The target is a DUF3757 domain-containing protein from Enterobacterales.

Target sequence: MKKAFTFIAAAMLFSSNVHADQKEKDTEHCPQLDKITEVGTGVYRASGNNGEWIGTTQDALLKSNKIHSFNSASILQENSSSPMKFQNCSYNLGRGKQVQLRFTLNNSQDYTVKTVGKHWQKGPGPFGLTEYFCENTSPENCEFTIVK

Starting minibinder sequence: VSEEDLRRAREMVEAFIRELASENVARFEVEVVQWGDNVLVKIEAWNPAGNRIPDWGSIDADTVVTPRGRVVLRRIVREILAAYESWVERLRRQ

In silico complex, binder last:
């Protein structure tokens, strides 16, 4: 009888992903529609890389609504030297209703952001702020990095 | 929404800050403005050392004028104050 030793190859796969995991871990984007789950009537959730997306409709709803489309993402900045604060990813529910998903960093840490990619536009915002907005594109193109 | 609606929303937010804030909030200021289909709330807070941070929240314009608007505004204030407490603690460790 011959004894065969099987070695677990899983250890050889971990070293090749270090840089990709670090970059992806620091980058977030608005969740794709098929990644958003209604976990209660009017309550929507999705996983992020370093936190969770959650949004609750503000109207009382008798029935669940499906998310029909992505609307936009929004970031606000007080002035050019101030941190940028992520606001939400907004989705259309139909009948003129929307839900805004907000990102909560793991352990509920405070955070600021920087935009990533070419899909962000800049314009005047409320309170005399600067708004960076991402619209007319797929939600995964509305990328940002978490700034510590 | 009307100017009166915005004033009432601001007063509710101020009342909730007075109810919910810790001693880490030495001073605060609130602004409320309509922005499209939303009403935006800006809260500026100062710690006892005089460090300032602003933060923002959003409520649907259709909701702010209803009784549910009070529940939503209270939640917004609670979330902003929780983030503020985290920021103050981070400053202390520096």
């Amino acid at each position: 009888m011959k004894k065969a030793f099987t070695f677990i190859a899983a250890a050889m796969l971990f070293s090749s992903n270090v840089h990709a995991d670090q970059k992806e871990k620091d980058t977030e984007h608005c969740p794709q529609l098929d990644k958003i789950t209604e976990v209660g009537t009017g309550v929507y959730r999705a996983s992020g890389n370093n936190g969770e997306w959650i949004g609750t409709t503000q109207d009382a709803l008798l029935k669940s609504n499906k998310i029909h489309s992505f609307n936009s993402a929004s970031i606000l900045q007080e002035n050019s030297s101030s941190p940028m604060k992520f606001q939400n990813c907004s989705y259309n529910l139909g009948r003129g209703k929307q839900v805004q998903l907000r990102f909560t960093l793991n352990n509920s840490q405070d955070y600021t952001v920087k935009t990533v990619g070419k899909h962000w536009q800049k314009g005047p915002g409320p309170f005399g702020l600067t708004e960076y907005f991402c619209e007319n594109t797929s939600p995964e193109n509305c990328e940002f990095t978490i700034v510590k | 929404v009307s100017e009166e609606d915005l004033r009432r929303a601001r007063e509710m937010v101020e009342a909730f800050i007075r109810e919910l804030a810790s001693e880490n909030v030495a001073r605060f200021e609130v602004e409320v403005v309509q922005w499209g289909d939303n009403v935006l709330v800006k809260i500026e807070a100062w710690n006892p050392a005089g460090n300032r941070i602003p933060d923002w929240g959003s409520i649907d314009a259709d909701t702010v004028v209803t009784p549910r608007g009070r529940v939503v505004l209270r939640r917004i204030v609670r979330e902003i104050l929780a983030a503020y407490e985290s920021w103050v603690e981070r400053l202390r460790r520096q």

All structures and effects on binding described here are computed predictions, not measurements.

## Step 1: R52K + S58G

R52K + S58G, both in the binder's third strand, leaves predicted binding about the same. R52 forms a salt bridge with target E78, which the shorter lysine does not maintain. G58 makes backbone hydrogen bonds to target F7 and Q58, and the pose shifts. Losses and gains may cancel. The starting sequence remains the working design.

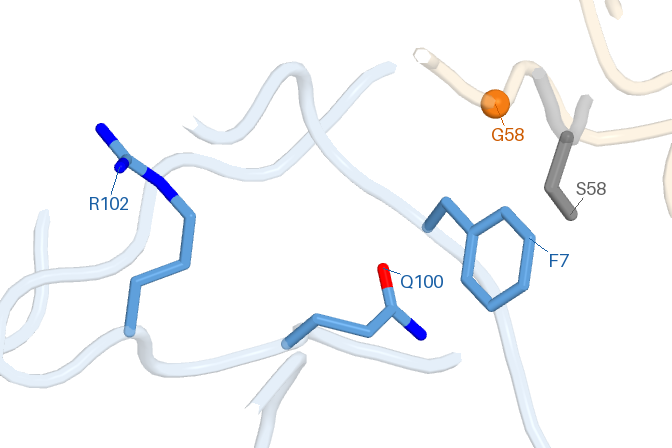
S58G near target F7, Q100 and R102, with the old side chain in gray, the new in orange and target residues in blue. In every panel, a dashed line is a polar contact in that particular model; the text counts only contacts that most of the models share.

## Step 2: W56Y

W56Y is predicted to improve binding greatly and is carried forward. In the third strand, tryptophan lies against target L76, K85, F127 and L129. Tyrosine keeps the hydrophobic partners and reaches Q87 in place of K85. A smaller aromatic ring with a polar tip plausibly fits this greasy patch and its polar rim better. Elsewhere, binder W87 gains a backbone hydrogen bond to target D110.

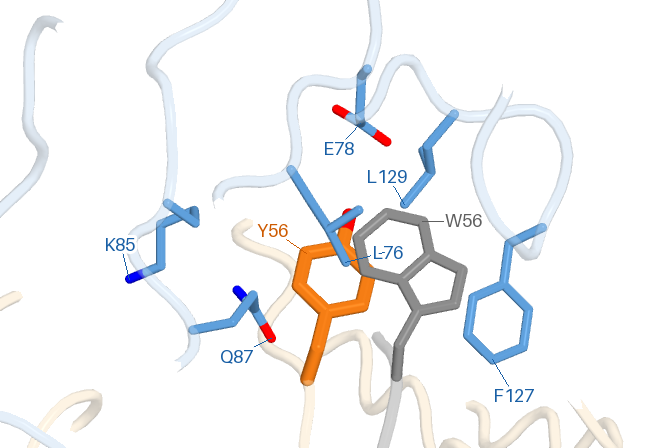
W56Y among target L76, E78, K85, Q87, F127 and L129.

## Step 3: V65T + A83S

The pair V65T + A83S is predicted to improve binding and joins the working design. Loop position 65 has no stable target contact either way, and position 83, in the second helix, only grazes target D110 before and after. Both mutations add a hydroxyl, but the contacts do not explain the gain.

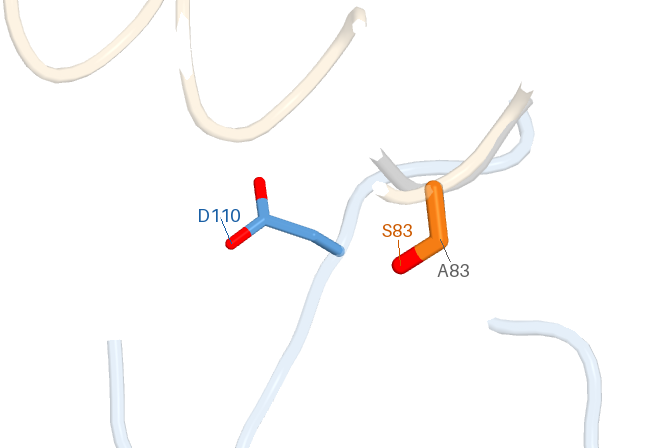
A83S beside target D110.

## Step 4: N38Q

N38Q, in the second strand, is predicted to impair binding and is dropped. Asparagine only brushes target Q100, whereas the longer glutamine hydrogen bonds to it. A new hydrogen bond need not be a net gain: it may not repay the cost of ordering a longer side chain and displacing water.

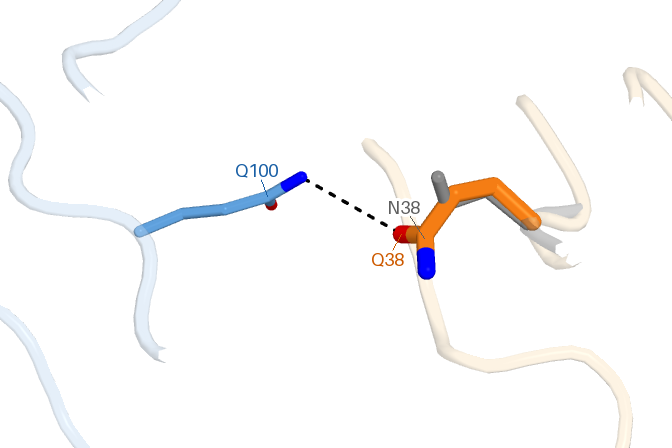
N38Q beside target Q100.

## Step 5: D55S + R68K + R90M

Together, D55S + R68K + R90M are predicted to impair binding, so none is kept. In the third strand, S55 loses the salt bridge to target K85. In the second helix, K68 gives up arginine's hydrogen bond to the backbone of target Q58 and its packing on A60, while M90 loses the salt bridge to target D110. New contacts elsewhere apparently do not compensate, and no single mutation can be blamed.

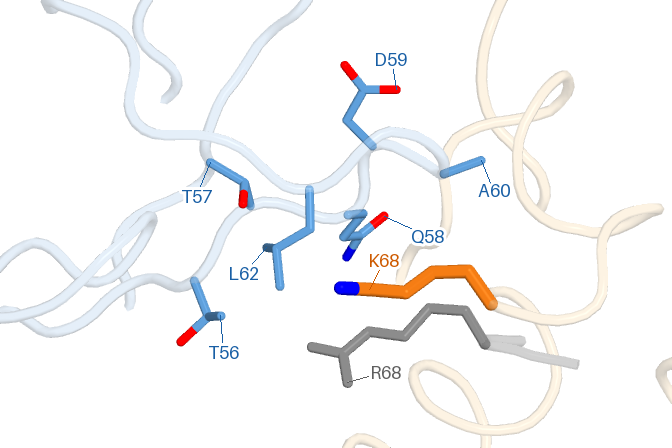
R68K with target T56, T57, Q58, D59, A60 and L62.

## Step 6: L40V + R78E

With L40V + R78E, binding is predicted to improve, and both are adopted. Position 40, in the second strand, rests on target P126 and F127 as either leucine or valine. The binder's helical position 78 makes no lasting target contact with either charge. Valine's preference for strands or the changed surface charge could help, but the contacts offer no clear reason.

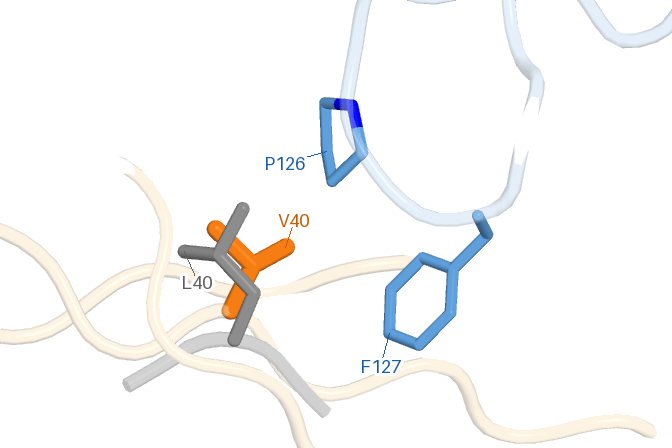
L40V against target P126 and F127.

## Step 7: I76L + E79Q

I76L + E79Q makes little predicted difference, and the working design stands. Both positions face target R102 from the second helix. Leucine packs against it as isoleucine does, while Q79 replaces a salt bridge with simple packing. The bridge from binder D55 to target K85 also disappears. Neither charge pair seems essential in this setting.

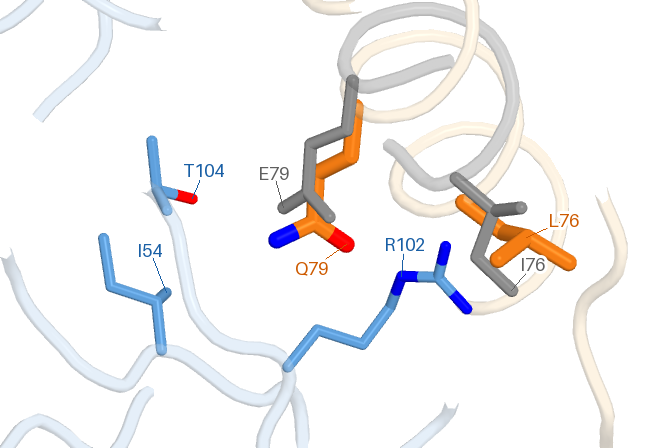
I76L and E79Q near target I54, R102 and T104.

## Step 8: Y56L + E79Q

Y56L + E79Q is predicted to impair binding severely and is discarded. Leucine still touches target L76 and L129, contacts F127 and keeps the backbone hydrogen bond to R102, but it misses K85 and Q87, which tyrosine reaches in the working design. Q79 again loses the R102 salt bridge. Since E79Q was tolerated in step 7, losing the ring is the likelier cause, although Y56L is not tested alone.

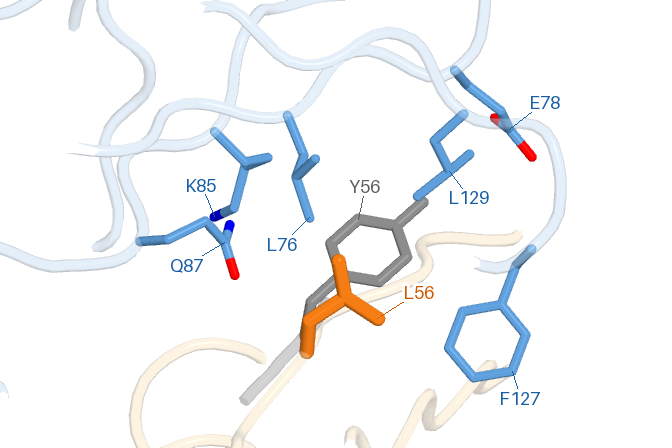
Y56L among target L76, E78, K85, Q87, F127 and L129.

## Step 9: R52Q + S58L

Binding is predicted to be impaired by R52Q + S58L, which is not kept. Q52 loses the salt bridge to target E78. Binder S58 now hydrogen bonds to target Q100, whereas leucine merely skims target Q58, Q87 and N88. A bulky nonpolar group may suit these amides poorly. Step 1 lost the same bridge without net harm, but neither step separates the two positions.

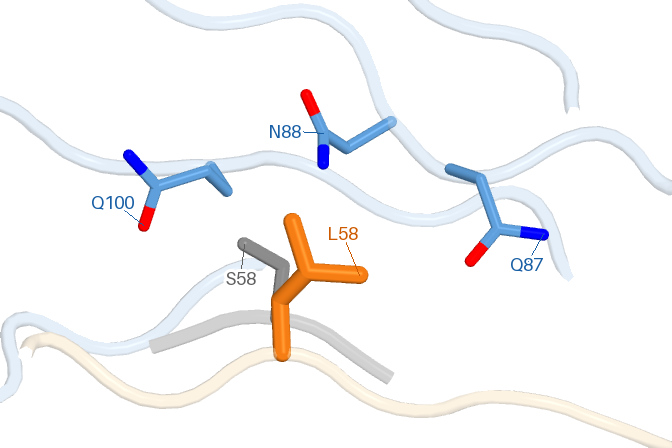
S58L near target Q87, N88 and Q100.

## Step 10: I59S

I59S, in the third strand, is predicted to impair binding sharply and is set aside. Isoleucine has only marginal contact with target Q58 and Q100, and serine actually adds a hydrogen bond to Q58. Farther away, however, binder S86 loses contacts with target Q109 and the D110 backbone. Isoleucine may support the binder's own packing, so that its removal is felt across the interface.

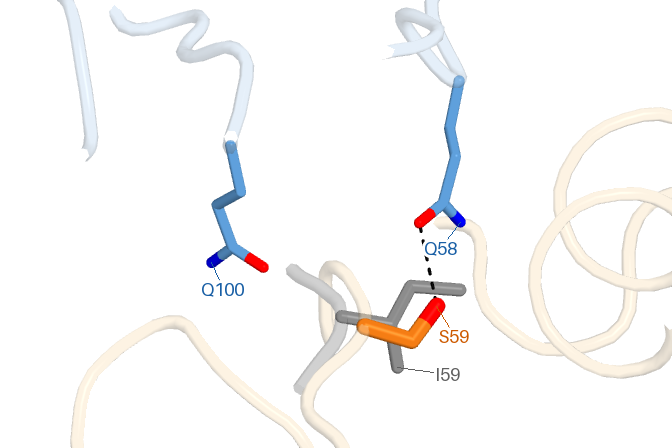
I59S near target Q58 and Q100.

## Step 11: R90Q

R90Q is predicted to impair binding, so arginine stays. Glutamine hydrogen bonds to the backbone of target D110 but cannot form the salt bridge. Nearby binder S86 loses its hold on the D110 side chain, although S83 gains a hydrogen bond there. Neutral polar contacts seem an incomplete substitute for a positive charge.

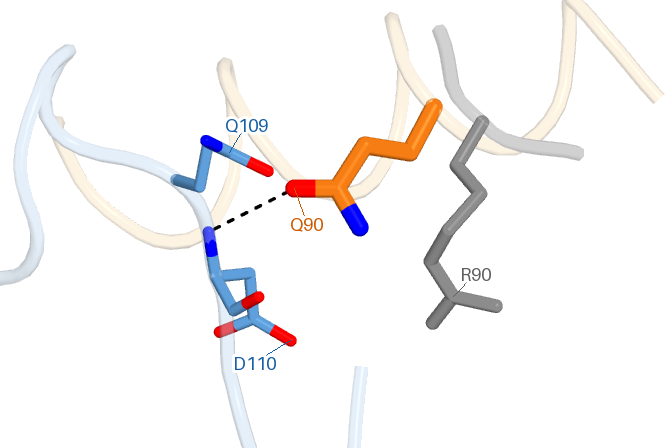
R90Q beside target Q109 and D110.

## Step 12: I53V

Predicted binding is essentially unchanged by I53V, and it is not adopted. Both side chains sit in the third strand just at the edge of target K85, so trimming a methyl group probably removes nothing the interface uses.

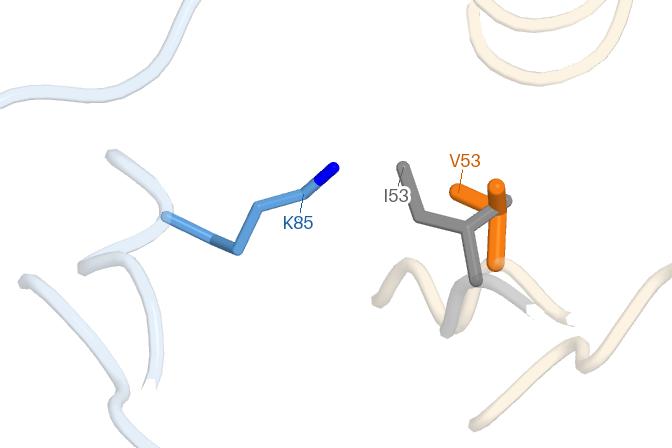
I53V beside target K85.

## Step 13: V72H

V72H has no clear effect on predicted binding, and valine is retained. Either residue packs on target Q58 from the second helix. With histidine, binder T63 gains a hydrogen bond to Q58, and binder R68 trades packing on target L62 for a hydrogen bond to the D59 backbone. This position appears to tolerate quite different side chains.

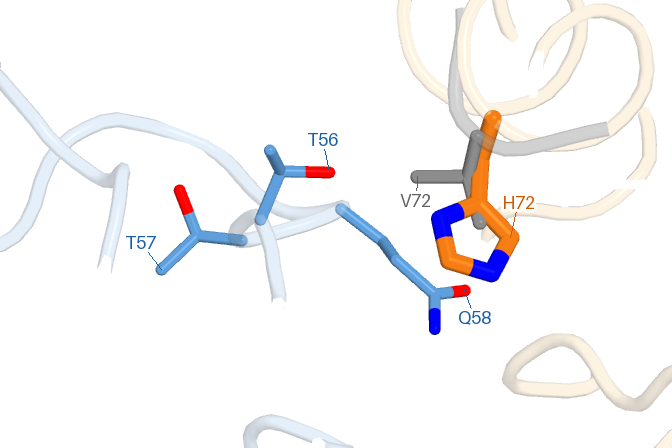
V72H with target T56, T57 and Q58.

## Step 14: R90A

R90A is predicted to impair binding and is left behind. Alanine has no stable contact with the target, and binder S86 loses its hydrogen bonds to D110. As with R90Q, the distant bridge from binder D55 to target K85 also goes. Every uncharged replacement tried at position 90 has accompanied a decline, which suggests that the charge pair with D110 matters.

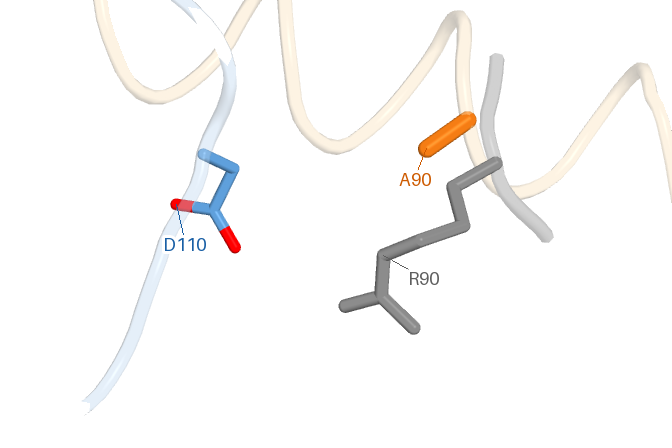
R90A beside target D110.

## Step 15: I59Y

For I59Y, binding is predicted to be greatly impaired, and the working design is unchanged. Tyrosine hardly reaches target Q100, the pose shifts, and binder D60 loses its backbone hydrogen bond and packing with target Q58. New hydrogen bonds to target Q98 and E131 do not make up for it. Since both serine and tyrosine fare badly, isoleucine's size and hydrophobicity may hold this strand in place.

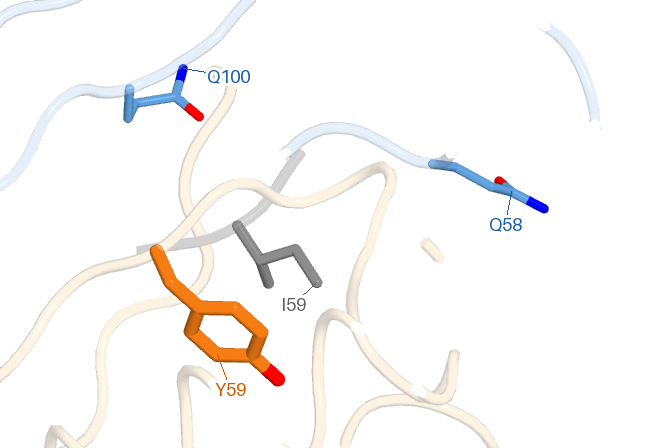
I59Y near target Q58 and Q100.

## Step 16: I53Y + P54V + T63I

I53Y + P54V + T63I is predicted to improve binding, and all three are kept. Y53 reaches far enough to hydrogen bond to target K85. V54, like proline, only brushes target E78 and K85, though valine generally suits a strand better. In the loop, I63 exchanges a hydrogen bond to the backbone of target Q58 for packing that extends to A60. An unfavorable approach between binder E44 and target E78 also disappears. Any of these changes could contribute.

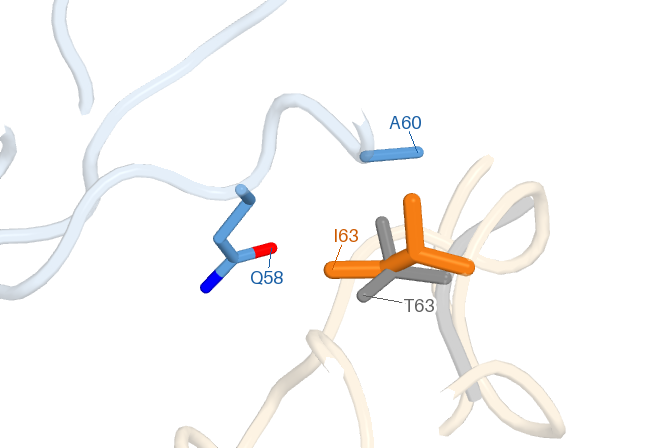
T63I against target Q58 and A60.

## The resulting design

The best design combines W56Y, V65T + A83S, L40V + R78E and I53Y + P54V + T63I. It is predicted to bind far better than the start, with a confidently modelled interface.

Final sequence: VSEEDLRRAREMVEAFIRELASENVARFEVEVVQWGDNVVVKIEAWNPAGNRYVDYGSIDADIVTTPRGRVVLRRIVEEILASYESWVERLRRQ

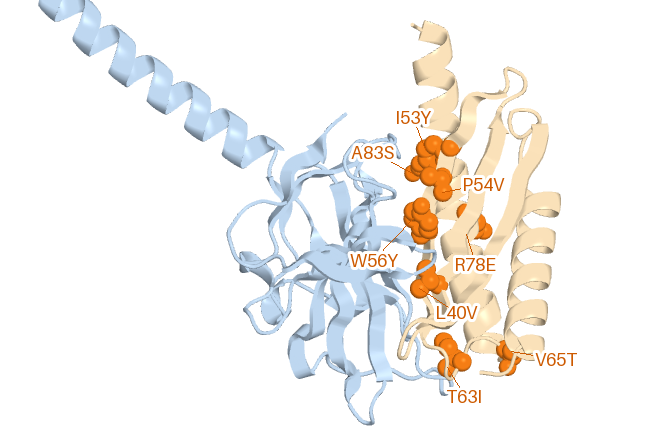
The final complex, with the target in pale blue, the binder in pale orange and side chains that differ from the start as orange spheres.

## What this target wants

The predictions favor a binder whose sheet covers the target's hydrophobic patch. Binder E31, V33, W35, V40 and K42 pack around the target stretch from P124 to F127. Position 56 lies against L76, Q87, F127 and L129, and does best as tyrosine, compared with tryptophan and probably leucine.

Around this patch, the models favor polar partners: the short N38 for target Q98 and Q100, S58 for Q100, and D60 for Q58 and Q98. Binder Y53 meeting target K85, and I63 packing on Q58 and A60, are favored as part of a group. On the second helix, R90 supplies the preferred positive charge for target D110, supported by S86 and W87. The salt bridges from binder R52 to target E78 and from binder E79 to target R102 look more negotiable, as does position 72.

The predictions argue against removing the charge at 90, lengthening N38 to glutamine, and replacing I59 with a small polar or large aromatic residue, even though I59 scarcely meets the target.